# Fitting a minibinder to an archaeal EF-hand protein

The site on this archaeal EF-hand domain-containing protein poses a mixed chemical problem. Its helices expose proline, tyrosine, isoleucine and methionine among lysines and acidic residues, so a binder has to cover nonpolar surface while accommodating charges of both signs.

Target sequence: MANNSALEKLKNVMNDAGKSVEELFAEMDADGDGTINGPEFYKGVKKLVGEALTPDQISMIIAAFDTNGDNRIDVMELRNALA

Starting minibinder, 94 residues: SKKMMIMIIKQNINILREWTDMLAALLDNADSPEADDLVKNGLDFANEAKERIDPKAFPKLSKEFDKLFDKFDKVVDKVEKKSGKKYKGRRKKQ

The two are predicted to dock like this:
Amino acid sequence: MANNSALEKLKNVMNDAGKSVEELFAEMDADGDGTINGPEFYKGVKKLVGEALTPDQISMIIAAFDTNGDNRIDVMELRNALA
Amino acid sequence: SKKMMIMIIKQNINILREWTDMLAALLDNADSPEADDLVKNGLDFANEAKERIDPKAFPKLSKEFDKLFDKFDKVVDKVEKKSGKKYKGRRKKQ
């Protein structure tokens, strides 16, 4: 079982809605080092699946991928986890 | 669990702080679509996240979140003054 049930929820909701990982990341503005910040991730999730996840669930996902504690998410790592 | 909620609230505080910094960086372009988008999404995030904090269970973290929300709201006020726009969902002092 994954330690992040919010991640599994996001995957299931995207699959049920026919939404792709590319659509999720379409409006995110990754820095030159391939990272995004929490606000951009929140915005992308809310735009794509709106009511399906709460802010707390979105923050749980961010916390799981923010390994340095600097509120930066590695896009490739997150993309691979969603695939 | 209580430990999980503490982690979530702390993460939401960090996110709101980042939102505030991003909006503050756009004050010279307060009428831009980017600033408008940050205000709308930031207010939506802050209000929704605040609603999910039980202040009786987490009084110190709730107070810290309120302090950050007040900071964000003050930057929104500057955006309104510079852009001439008015935004819904502004922080209400209760």
């Amino acid at each position: 079982m994954a330690n992040n049930s919010a991640l599994e929820k996001l995957k299931n909701v995207m699959n049920d809605a026919g939404k792709s990982v590319e659509e999720l990341f379409a409006e995110m503005d990754a820095d030159g080092d391939g990272t995004i910040n929490g606000p951009e991730f929140y915005k992308g999730v809310k735009k794509l699946v709106g009511e399906a996840l709460t802010p707390d669930q979105i923050s749980m996902i961010i916390a799981a991928f923010d390994t340095n504690g600097d509120n930066r998410i590695d896009v490739m790592e997150l993309r691979n986890a969603l695939a | 669990s209580k430990k999980m909620m503490i982690m979530i609230i702390k993460q939401n505080i960090n996110i709101l702080r980042e939102w505030t910094d991003m909006l503050a960086a756009l004050l010279d372009n307060a009428d831009s679509p980017e600033a408008d988008d940050l205000v709308k999404n930031g207010l939506d995030f802050a209000n929704e996240a605040k609603e999910r904090i039980d202040p009786k269970a987490f009084p110190k973290l709730s107070k810290e979140f309120d302090k950050l929300f007040d900071k964000f709201d003050k930057v929104v006020d500057k955006v309104e003054k510079k852009s001439g726009k008015k935004y819904k969902g502004r922080r209400k002092k209760q």

All structures and binding effects described here were computed, not measured. At the start, binder helix 1 lay across target P39, S59, M60 and I62, while helix 2 met target Y42, K43, K46 and P55.

## Q11R and W19F

The first candidate combined Q11R with W19F, and predicted binding was greatly reduced. Binder Q11 had touched target S59 and hydrogen-bonded to N71, while the W19 indole had covered target P39 and Y42. A phenyl ring offers less surface, but the candidate had no reliable pose, and neither mutation could be blamed individually.

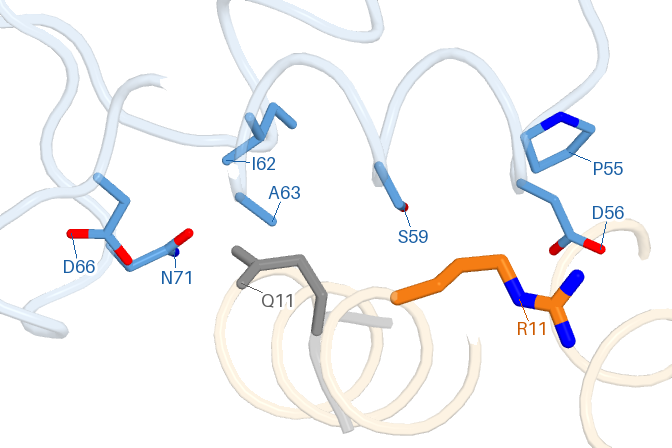
Q11R laid onto the earlier pose near target S59, D66 and N71, with the old side chain gray, the new one orange and target residues blue. Throughout, dashed lines are the polar contacts of just the one model drawn; the discussion ignores those that don't recur across predictions.

## V39I and N41D

With V39I and N41D, the design came out far ahead in the prediction. In helix 2, binder N41 had only grazed target Y42 and K43; the aspartate settled against both and formed salt bridges with target K43 and K46. Binder position 39 made no steady contact before or after. An acid beside these lysines is the likelier explanation, although the mutations were not separated. Both were carried forward.

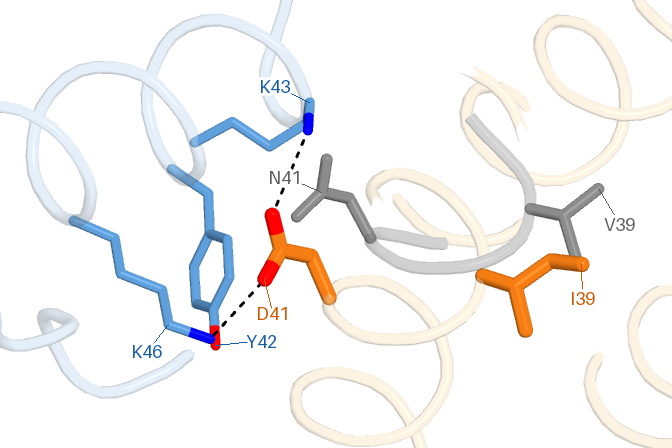
N41D and V39I, shown with target Y42, K43 and K46.

## E18R

E18R, in helix 1, was expected to hurt binding badly. The glutamate had rested on target P39. Arginine kept that contact, reached target N37 and N71, and hydrogen-bonded to the backbone of target D70. Binder L38 and D41 lost contacts with target K43 and Y42, but the local gains left so large a setback unexplained.

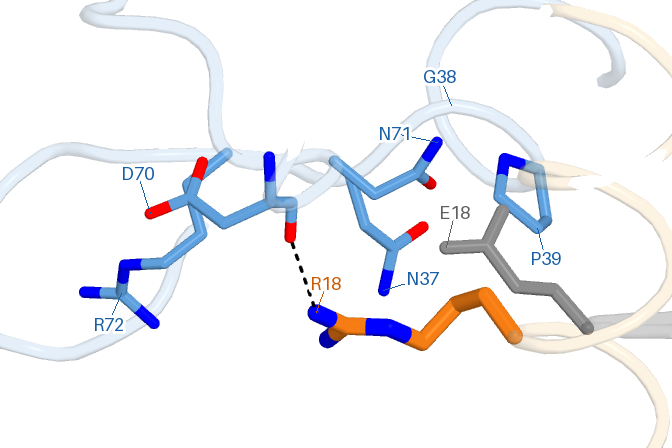
E18R beside target N37, P39, D70 and N71.

## Q11R

Predicted binding was improved by Q11R alone. In the running best, the glutamine lay against target S59 and I62. Arginine retained both, extended to A63, hydrogen-bonded to N71 and formed a salt bridge with target D66. Its long stem probably suits the helix surface while delivering a positive charge to the acidic loop beyond. This cast suspicion on W19F in the first candidate, though the background had also changed. R11 was kept.

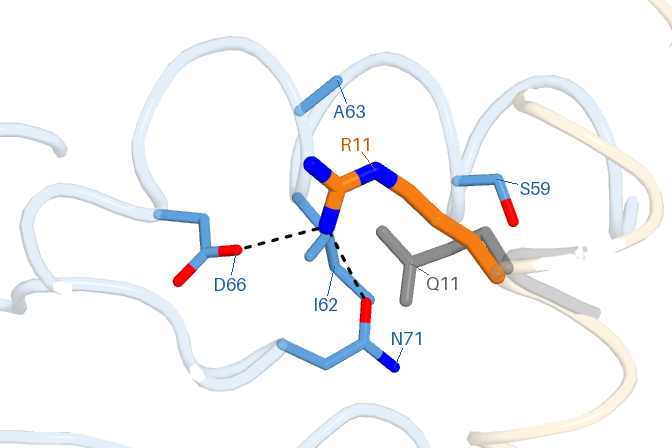
Q11R with target S59, I62, A63, D66 and N71.

## D37E and D44E

Lengthening two helix 2 acids, D37E and D44E, put the next candidate ahead in the prediction. Binder D37 had brushed target K43, and D44 had paired with target K46, yet neither glutamate made steady contact. Instead the pose shifted, and F58 and S62 in binder helix 3 met target D56. In this arrangement, binder F65 and F69 covered target P55, and helix 3 acids engaged the lysines. The benefit may have come from that rearrangement, with neither mutation separately credited. This became the running best.

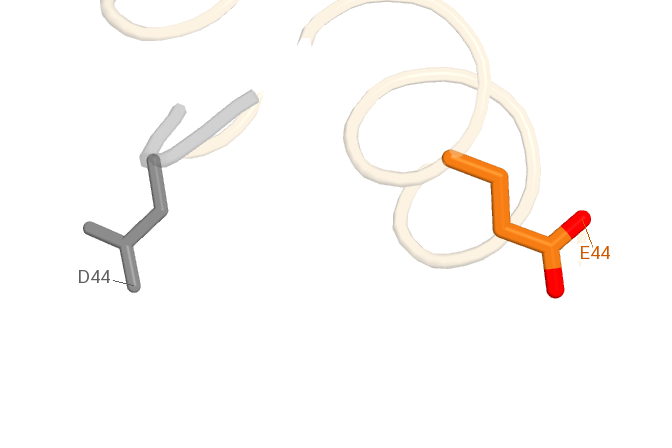
D44E, with the old binder laid onto the new pose and no target residue close enough to draw.

## D66T and E80Y

The helix 3 pair D66T and E80Y fell far behind in the prediction. Binder D66 had only skimmed target T54 and P55, and E80 had skimmed K43; neither replacement held a contact. The pose moved, separating binder F58 and S62 from target D56, and F65 from P55. Removing acids may have unsettled the placement of this helix.

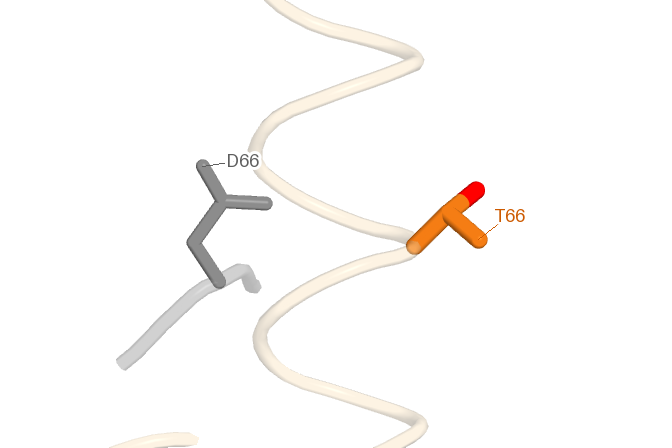
D66T, with the old binder laid onto the new pose and no target residue within drawing range.

## E18Y and K93N

Predicted binding dropped sharply with E18Y and K93N. The tyrosine added target N37 and N71 to the glutamate's P39 contact, while binder loop position 93 remained without a steady partner. As the pose shifted, binder M7 left target A63 and E44 approached target E51, a like charge. Either mutation could have contributed.

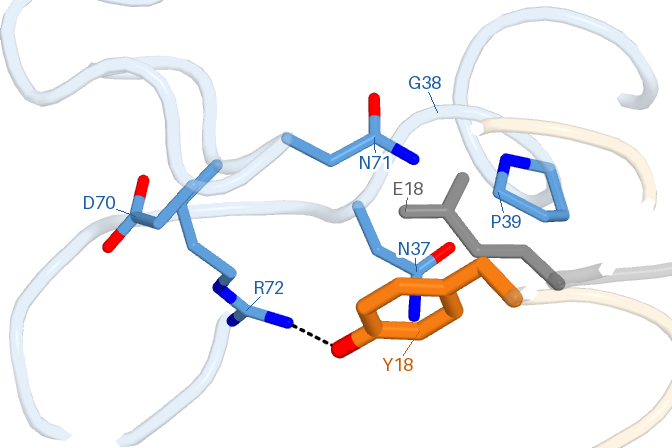
E18Y near target N37, P39 and N71.

## N12D and G89N

Together, N12D and G89N were expected to hurt considerably. Binder N12 had touched target P55 and hydrogen-bonded to D56 and S59, whereas G89, in a loop, had scarcely met target D31 and E40. No dependable pose emerged. Aspartate would replace a hydrogen-bond donor with a negative charge beside target D56, a plausible cause, though G89N could not be excluded.

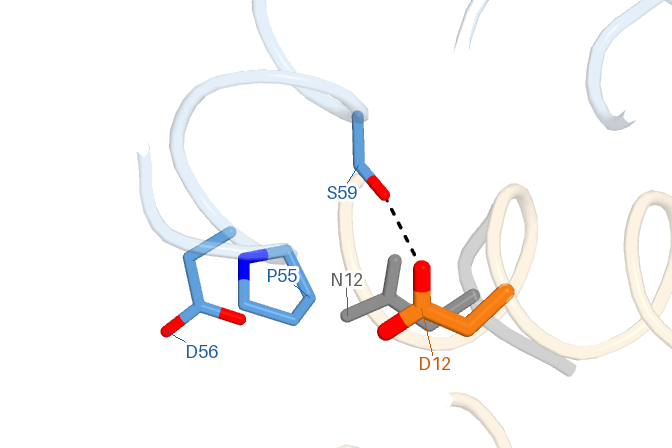
N12D with target P55, D56 and S59.

## M7W and D73S

The candidate carrying M7W and D73S came out far behind in the prediction. Binder M7 had lain on target A63. Binder D73 had touched target Y42, made a backbone hydrogen bond with K43 and formed salt bridges with K43 and K46. Neither new residue held a contact in the shifted pose, and binder R11 lost its bridge to target D66. Both the bulky indole and the missing charge could have mattered.

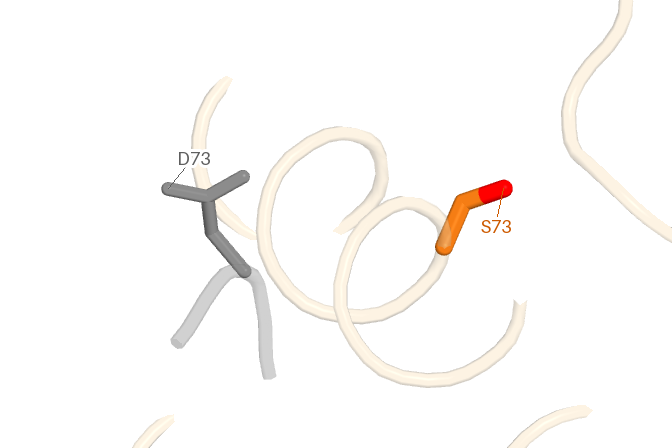
D73S, with the old binder laid onto the new pose and no target residue near enough to show.

## E18W and G89Y

E18W with G89Y greatly reduced predicted binding. Tryptophan spread from target P39 to N37 and N71, and tyrosine lost the glycine's faint contact with target D31 and E40. The pose changed, pulling binder M7, N12 and F58 off target A63, P55 and D56, respectively. Again, broader contact at position 18 brought no predicted benefit, though G89Y confounded the comparison.

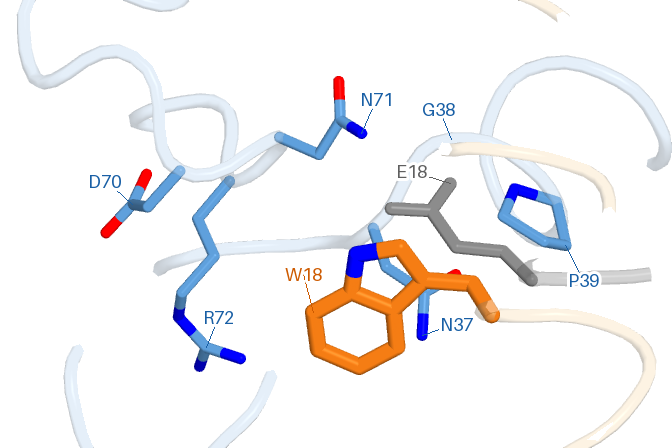
E18W alongside target N37, P39 and N71.

## I8E and F69M

For I8E with F69M, the prediction was a large loss of binding. Binder I8 had rested against target D56 and M60; glutamate touched M60 and A63 instead. Binder F69 had spanned target Y42 and P55, while methionine met Y42 and P39. The shift also drew binder R11 off target S59 and I62. An acid probably suits the D56 and M60 surface poorly, and methionine lacks a flat ring for covering proline.

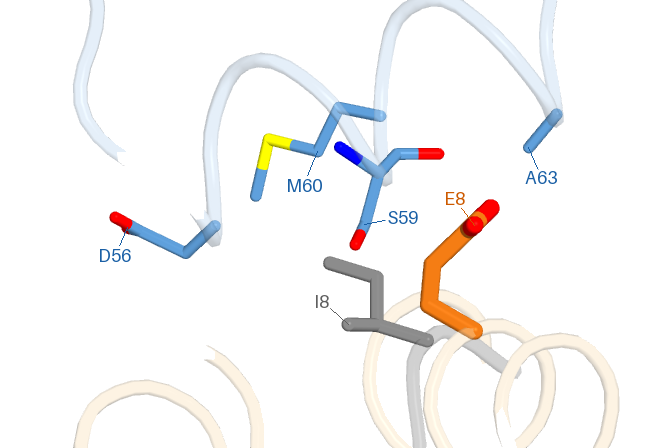
I8E with target D56, S59, M60 and A63.

## E80R

On its own, E80R was expected to hurt substantially. The glutamate had only grazed target K43, and arginine found no steady partner. The pose shifted, and binder F58, S62 and F65 lost the same contacts as with D66T and E80Y. Both substitutions at position 80 removed an acid, suggesting that negative charge near the target lysines helps even with little direct contact.

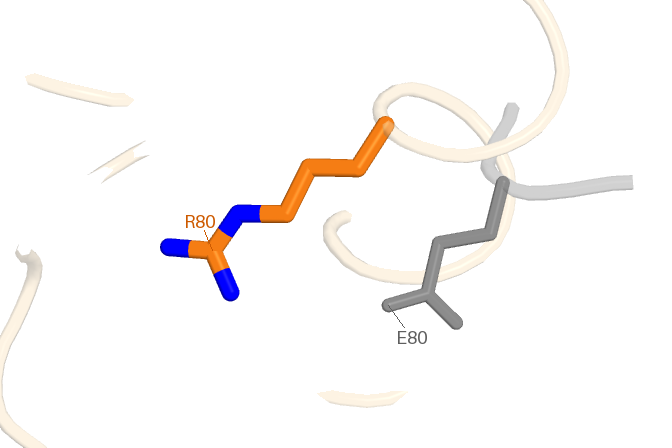
E80R, with the old binder laid onto the new pose and no target residue close enough to draw.

## I15E and F58V

Predicted binding was much reduced by I15E and F58V. Binder I15 had fitted against target G38, P39 and I62. Glutamate gained a hydrogen bond to target N71 but lost I62 in a shifted pose, and the small valine hardly reached target D56, which F58 had covered. Putting a carboxylate on nonpolar surface was probably costly, though the lost ring may also have contributed.

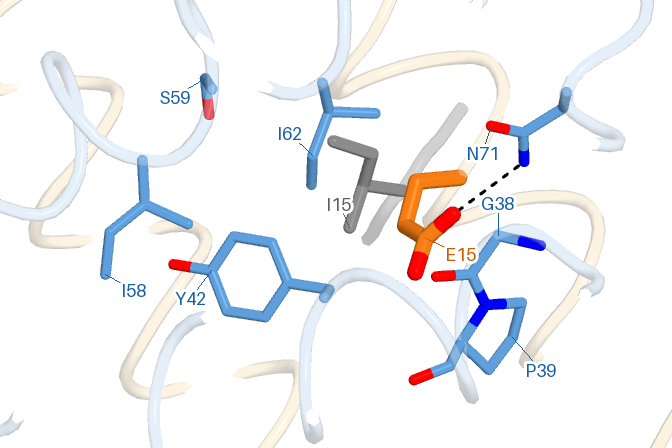
I15E among target G38, P39, I62 and N71.

## E18A

E18A left the design far behind in the prediction. Alanine still touched target P39, but the pose moved, costing binder R11 its hydrogen bond to target N71 and W19 its contact with K43. Excess bulk therefore could not explain every loss at position 18. All the replacements removed the negative charge, which may matter, although the contacts did not show why.

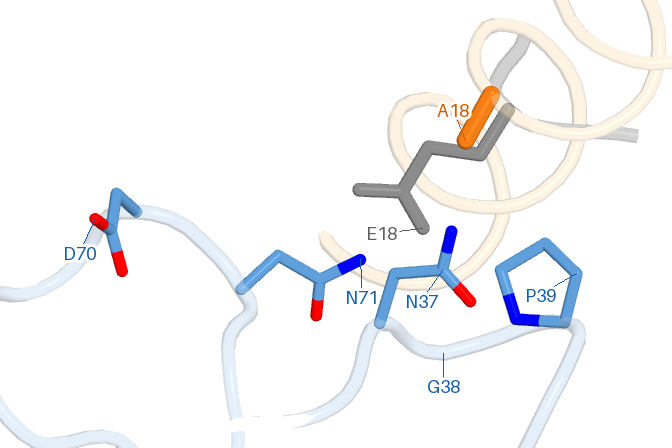
E18A near target N37, P39 and N71.

## D66E and D73W

A large drop in predicted binding followed D66E and D73W. Binder E66 made firmer contact with target P55, and W73 lay across target Y42, K43, K46 and K47 without the aspartate's salt bridges. Binder D77 and E80 gained bridges to target lysines, while F65 lost P55. As with serine, the result suggested that position 73 needs its acid, but neither substitution was tested alone.

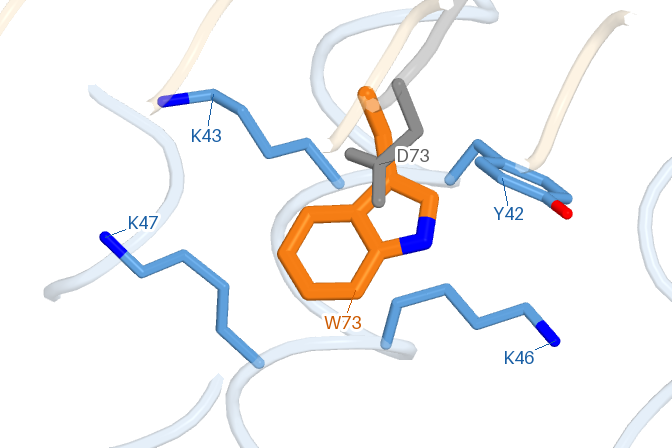
D73W against target Y42, K43, K46 and K47.

## M7L

M7L reduced predicted binding. Methionine had reached target A63, whereas leucine only brushed S59. The pose shifted, breaking binder R11's bridge to target D66 and N12's hydrogen bonds to D56 and S59. Since tryptophan had also lost A63, a slender, flexible chain may fit here better than a branched or bulky one.

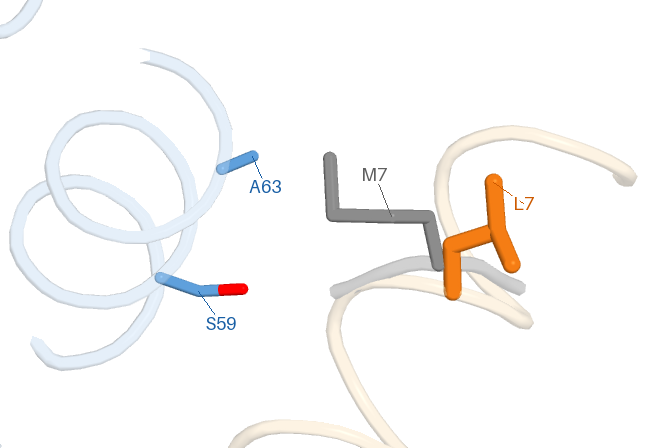
M7L with target S59 and A63.

## What the predictions favor at this site

The best design carried Q11R, D37E, V39I, N41D and D44E. It came out far ahead of the start in predicted binding, with a confidently modelled interface.

Final sequence: SKKMMIMIIKRNINILREWTDMLAALLDNADSPEADELIKDGLEFANEAKERIDPKAFPKLSKEFDKLFDKFDKVVDKVEKKSGKKYKGRRKKQ

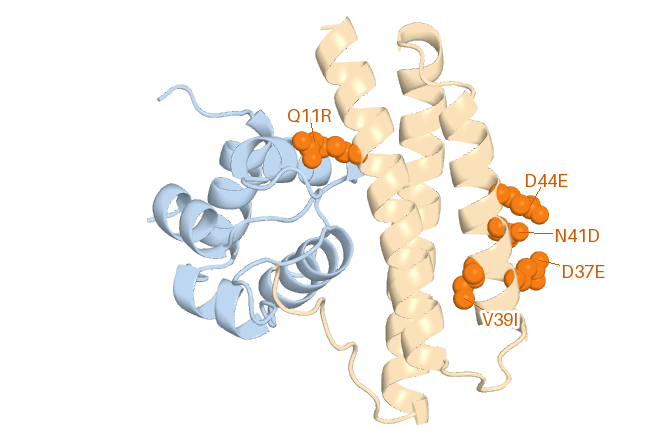
The whole final complex, with the target pale blue, the binder pale orange and side chains that differ from the start as orange spheres.

On binder helix 1, the predictions favor nonpolar coverage: M7 on target A63, I8 on M60, I15 on P39 and I62, and W19 on P39 and Y42. Among these, they favor binder R11 reaching target D66, a neutral N12 hydrogen-bonding to D56 and S59, and glutamate at position 18.

On binder helix 3, they favor rings at 58, 65 and 69 over target D56, P55 and Y42, with binder D70, D73 and D77 facing target K43 and K46, and E80 nearby. The evidence is firmest at positions 7, 11, 18 and 80, which were mutated alone; the rest comes from paired mutations or modelled contacts.

The predictions argue against acids at binder positions 8, 12 and 15, against removing acids near the target lysines, and against adding bulk merely to touch more surface. Extra local contacts repeatedly accompanied weaker predicted binding when contacts elsewhere were lost.